User: Which surface does this antibody Fv cover on its target, a translation elongation factor-like protein from the Microgenomates group?

Target: MAKEGKKVGIVTHFYDKLGVGIIKLEGPLKKGDHLRFEGHSTNFDQVVSEMQFDHKDIDSGAKGKEVGIKLDDKVREGDKVYLV

Starting Fv: VH: QVQLVQSGAEVKKPGSSVKVSCKASGGSFSMAGYSWVRQAPGQGLEWMGWILPNNGETNYAQKFQGRVIITADESSNTAYMELNSLKSEDTAVYYCAKNQPDLDDYYNDDFIGWPAIWGQGTMVTVSS VL: DIVLTQTPLSLPVSLGDQASISCRSSQSLLDSNGNTYLHWYLQKPGQSPKLLIYKVSNRDSGVPDRFSGSGSGTDFTLKISRVEAEDLGVYFCSQTTKESRSTFGAGTKLELK

Advisor: It covers strands bearing Tyr15, Glu50 and Lys70, and loops bearing Lys17, Leu18 and His55. Binder residues are marked VH or VL; the rest are the target's. Numbering runs sequentially along each chain. All structures and binding effects are model predictions, and experiments might disagree.

User: Quick check on proline in place of VH Leu103, which lies against Tyr15 and makes backbone hydrogen bonds to it and His55: gain, loss or wash?

Advisor: A large predicted loss against the parent, the best design so far. Proline only grazes Asp54 and His55, probably because it lacks an amide hydrogen and restricts the loop.

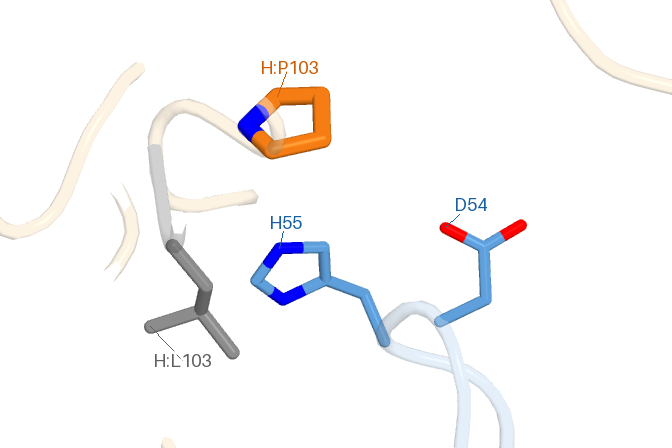
Proline in place of VH Leu103 near Asp54 and His55, with the old side chain gray, the new orange and target residues blue. Dashes in these pictures mark polar contacts in a single prediction; the discussion ignores those that don't recur across predictions.

User: VH Asp109 hydrogen-bonds to His13 and touches Tyr15. Does lysine in its place enhance binding?

Advisor: No, predicted binding falls sharply, with no reliable pose. His13 may favor a short, acidic partner.

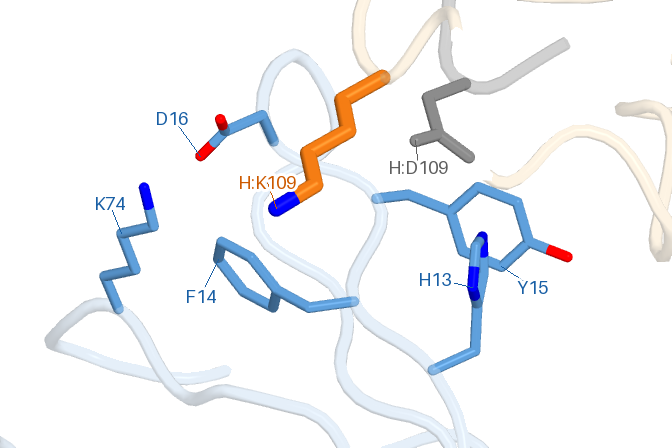
Lysine in place of VH Asp109, with His13 and Tyr15.

User: Is it neutral to put leucine in place of VH Ser28, glutamate in place of VH Leu52 and asparagine in place of VH Asp105? They contact Glu50 and Asp57, Lys17, and Tyr15, respectively.

Advisor: No, it's predicted to be very detrimental. The mutant has no dependable pose, so no single swap can be blamed.

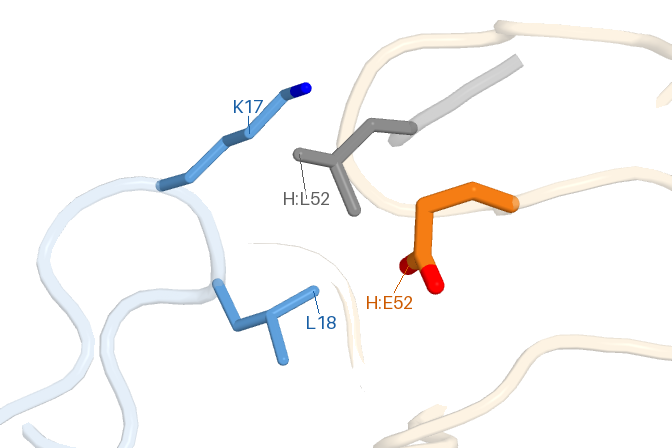
Glutamate in place of VH Leu52, with Lys17 and Leu18.

User: Proline in place of VH Phe111, which just brushes Leu18: gain, loss or wash?

Advisor: A predicted wash, so the parent stays. Proline packs against Tyr15 and Leu18, but VH Met31 loses a backbone bond to Glu50, perhaps offsetting that.

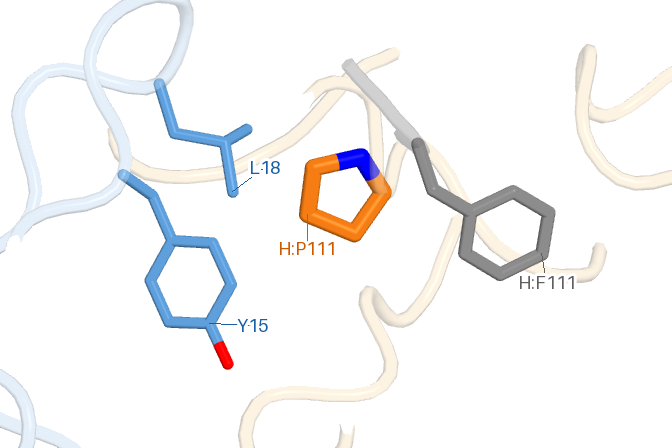
Proline in place of VH Phe111, with Tyr15 and Leu18.

User: VH Tyr106 hydrogen-bonds to Thr12 and Glu66 and rests on His13, Tyr15 and Ile22. Does proline in place of both it and VH Leu103, beside Tyr15 and His55, enhance binding?

Advisor: No, modelled binding drops steeply. VH Pro106 makes only a backbone bond to Tyr15, and VH Pro103, already costly alone, scarcely reaches His55.

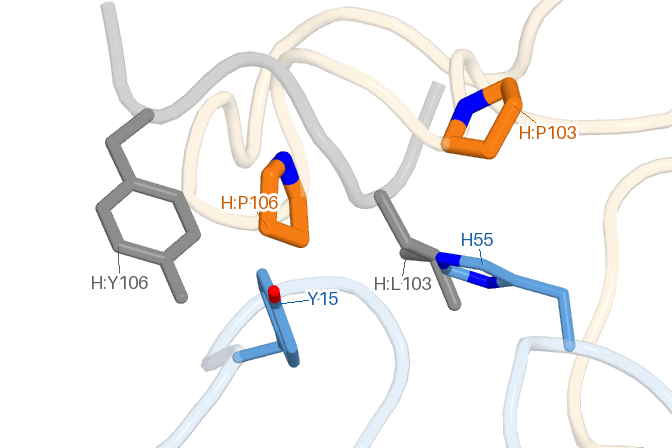
Prolines in place of VH Leu103 and VH Tyr106, with Tyr15 and His55.

User: Is glutamate in place of VH Asp109, His13's partner, neutral alongside isoleucine in place of VL Tyr54, which skims His55?

Advisor: No, the predicted harm is large, and the pose is uncertain. Keeping the charge may not suffice, though the VL swap could also be responsible.

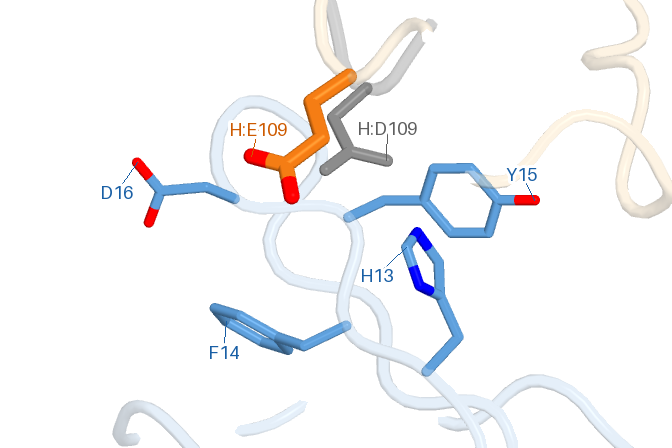
Glutamate in place of VH Asp109, with His13 and Tyr15.

User: Take tyrosine in place of VH Asp104, which grazes Tyr15 and His55, plus serine in place of VH Asp109, by His13. Gain, loss or wash?

Advisor: A predicted loss. Serine keeps the His13 bond, and tyrosine packs against Glu66 and bonds to its backbone. These contacts don't explain the decline.

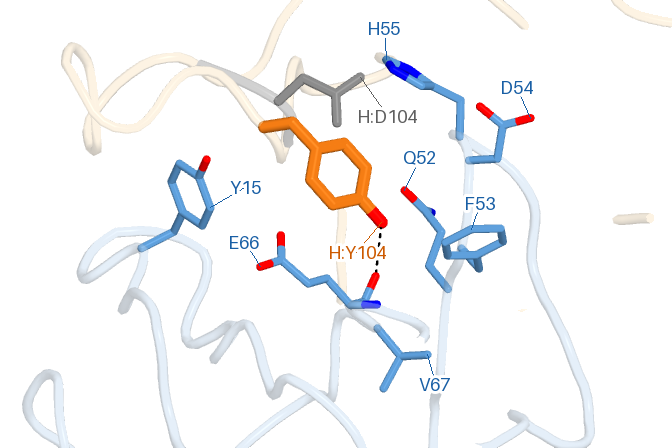
Tyrosine in place of VH Asp104, with Tyr15, His55 and Glu66.

User: Does binding improve with asparagine in place of VH Asp105, backbone-bonded to Tyr15, and leucine in place of VH Tyr106, which reaches Thr12 and Glu66?

Advisor: No, it's predicted to weaken. Asparagine keeps the backbone bond, but leucine touches only His13. Losing tyrosine's ring and hydroxyl is the likelier cause.

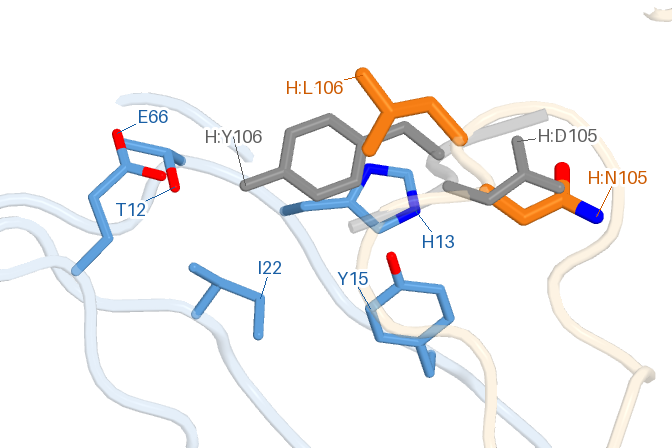
Asparagine in place of VH Asp105 and leucine in place of VH Tyr106, with Thr12, His13, Tyr15 and Glu66.

User: Is serine in place of VH Asp109, by His13 and Tyr15, neutral alone?

Advisor: No, it's predicted to be highly detrimental, leaving no trustworthy pose. VH Tyr104 apparently cushioned this swap earlier.

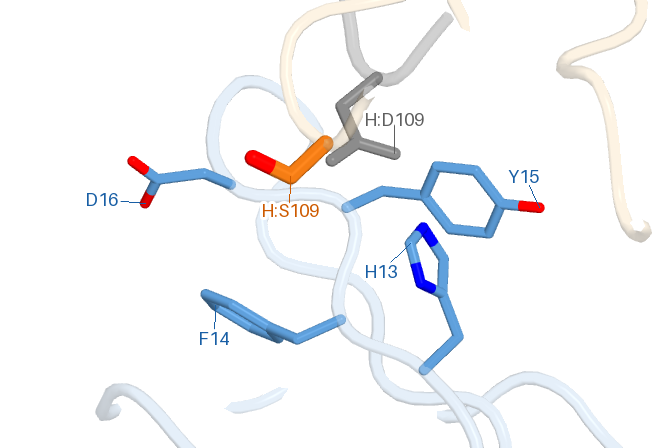
Serine in place of VH Asp109, with His13 and Tyr15.

User: VH Ser30 hydrogen-bonds to Glu50 and, through its backbone, Lys70. Histidine in its place: gain, loss or wash?

Advisor: A predicted gain, making this the parent. Histidine gives up the Lys70 bond but bonds twice to Glu50 and packs against both residues. Its polar ring probably covers more surface while still satisfying the carboxylate.

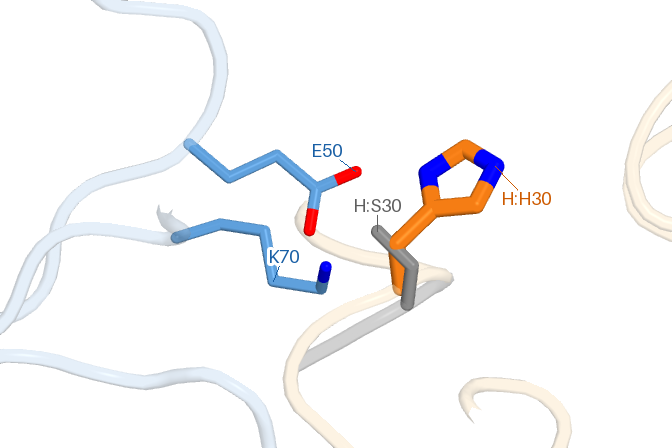
Histidine in place of VH Ser30, with Glu50 and Lys70.

User: VH Asn54 bonds to Lys70 and the Lys17 backbone and touches Leu18; VH Asp102 brushes Tyr15 and His55. Do isoleucine and tyrosine in their respective places enhance binding?

Advisor: No, computed binding is much poorer, without a reliable pose. Isoleucine's side chain cannot hydrogen-bond, though either swap could be at fault.

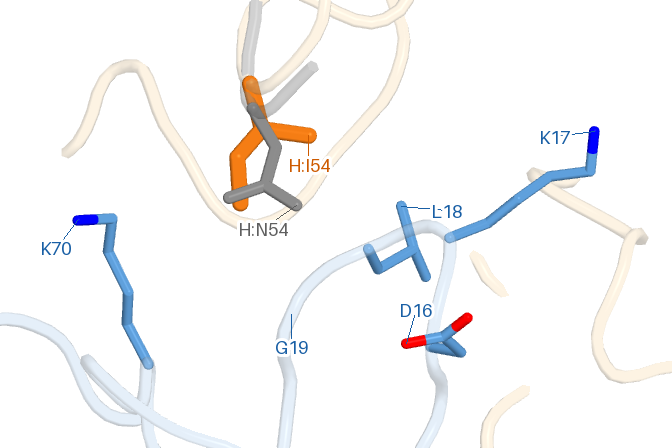
Isoleucine in place of VH Asn54, with Lys17, Leu18 and Lys70.

User: Is isoleucine in place of VH Leu52, against Lys17, neutral together with tyrosine in place of VH Phe111, at the edge of Leu18?

Advisor: No, it's predicted to be beneficial, and both carry forward. Isoleucine touches Lys17 and Leu18, while tyrosine stays peripheral. Closer nonpolar packing may explain it, but neither swap is tested alone.

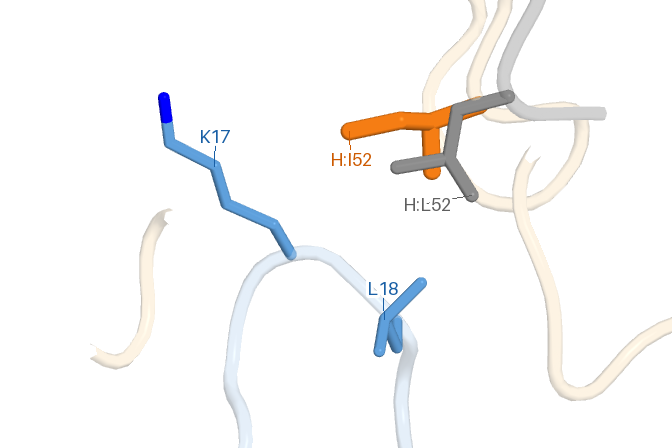
Isoleucine in place of VH Leu52, with Lys17 and Leu18.

User: Consider leucine in place of VH Gln100, serine in place of VH Asp102 and leucine in place of VH Tyr106. In this parent they bond to Gln52, Tyr15, and Thr12 and Glu66, respectively. Gain, loss or wash?

Advisor: A large predicted loss. All those bonds disappear. The leucines retain some packing and VH Leu106 gains a backbone bond to His13, apparently too little compensation.

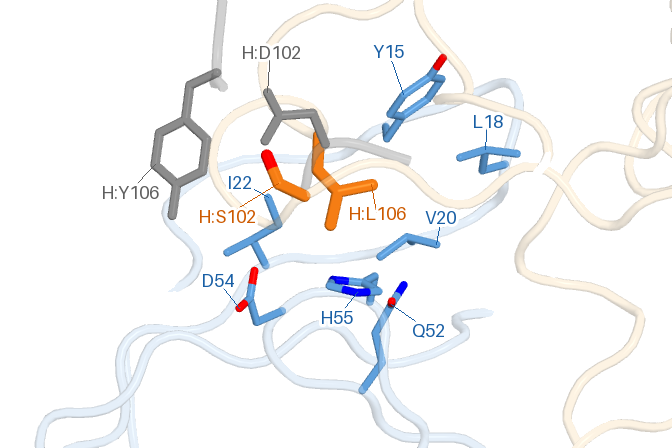
Serine in place of VH Asp102 and leucine in place of VH Tyr106, with Tyr15, Ile22 and His55.

User: Does arginine in place of VH Gly33, barely reaching Leu18, enhance binding alongside glutamate in place of VH Asp105, backbone-bonded to Tyr15?

Advisor: No, predicted binding is far weaker. Arginine sits near Lys17, suggesting charge repulsion, and the bond to Tyr15 is lost.

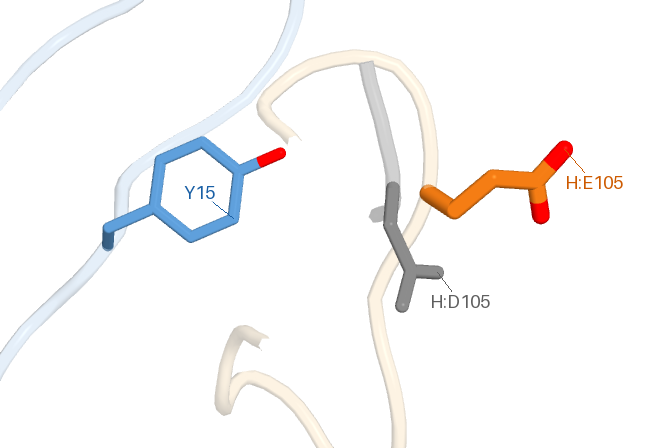
Glutamate in place of VH Asp105, with Tyr15.

User: Is that same glutamate in place of VH Asp105 neutral with leucine in place of VH Asn99 and glutamate in place of VH Tyr107, two residues without steady target contact?

Advisor: No, it's predicted to help, and all three join the parent. VH Glu105 keeps the Tyr15 bond, casting suspicion on the earlier arginine. The other two still make no steady contact, but VH Leu103 now packs against Gln52 and His55, so the loop may sit better.

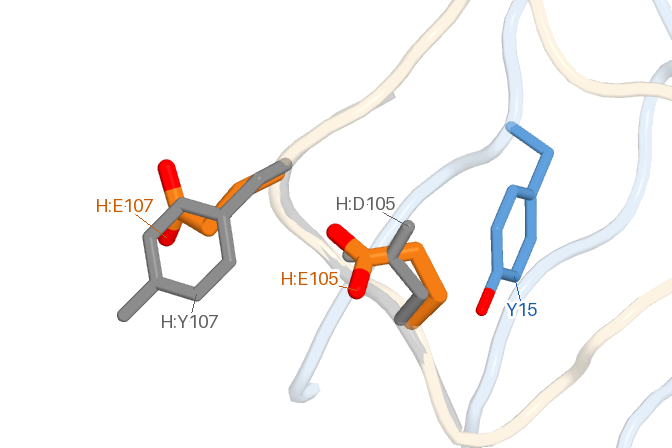
Glutamates in place of VH Asp105 and VH Tyr107, with Tyr15.

User: Threonine in place of VH Asp102, whose backbone bonds to Tyr15: gain, loss or wash?

Advisor: A large predicted loss. Threonine merely skims His55, while VH Gln100 and VH Leu103 lose bonds to Gln52 and His55, respectively. Aspartate may help shape the loop.

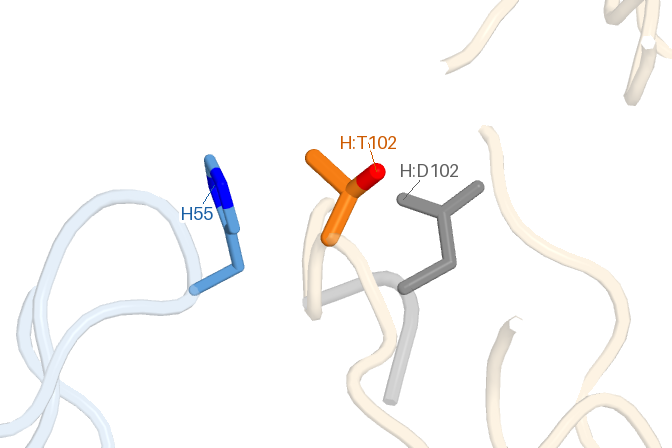
Threonine in place of VH Asp102, with His55.

User: VH Lys98 forms a salt bridge with Asp57, and VH Pro101 rests on Leu18. Does tyrosine in place of each enhance binding?

Advisor: No, modelled binding falls greatly. Both tyrosines bond to Gln52, and VH Tyr101 packs against Tyr15, Leu18, Val20 and Ile22. But the salt bridge goes, as do backbone bonds from VH His30 and VH Met31 to Glu50, which may outweigh the added packing.

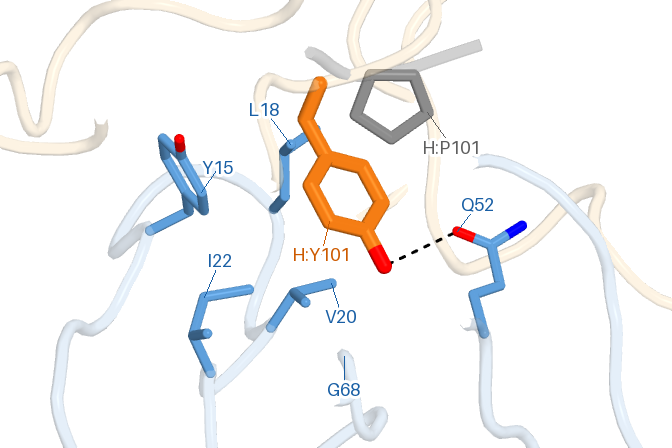
Tyrosine in place of VH Pro101, with Tyr15, Leu18, Val20, Ile22 and Gln52.

User: Which design comes out best?

Advisor: The one with VH His30, VH Ile52, VH Leu99, VH Glu105, VH Glu107 and VH Tyr111. It's predicted to bind far better than the start, with a confidently modelled interface.

Its sequence: VH: QVQLVQSGAEVKKPGSSVKVSCKASGGSFHMAGYSWVRQAPGQGLEWMGWIIPNNGETNYAQKFQGRVIITADESSNTAYMELNSLKSEDTAVYYCAKLQPDLDEYENDDYIGWPAIWGQGTMVTVSS VL: DIVLTQTPLSLPVSLGDQASISCRSSQSLLDSNGNTYLHWYLQKPGQSPKLLIYKVSNRDSGVPDRFSGSGSGTDFTLKISRVEAEDLGVYFCSQTTKESRSTFGAGTKLELK

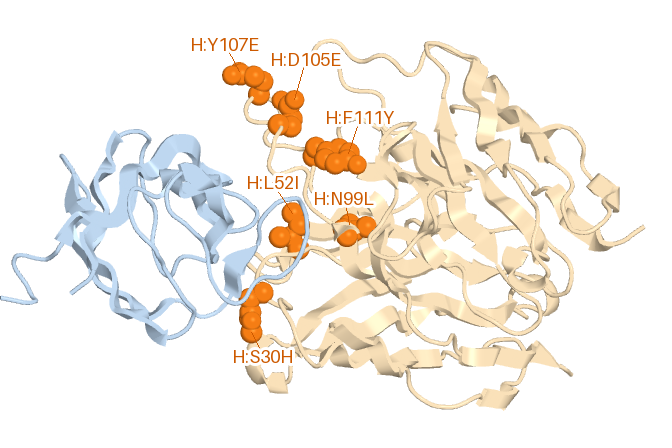
The final complex, with the target pale blue, the binder pale orange and changed side chains as orange spheres.

User: What does this target want from a binder?

Advisor: The predictions favor a CDR-H3 loop that backbone-bonds to Tyr15 through VH Asp102, VH Leu103 and VH Glu105, with VH Tyr106 offering a ring to His13, Tyr15 and Ile22 and a hydroxyl toward Thr12 and Glu66. They also favor keeping VH Asp109, although its contacts fade in the final model.

Elsewhere, they favor a polar ring at VH 30 for Glu50, nonpolar packing from VH Met31 near Val20 and VH Ile52 near Leu18, amides at VH 54 and VH 100 for Lys70 and Gln52, and opposite charges facing Lys17 and Asp57. They disfavor proline at VH 103, threonine at VH 102 and, less certainly, positive charge near Lys17 or trading hydrogen bonds for bulk.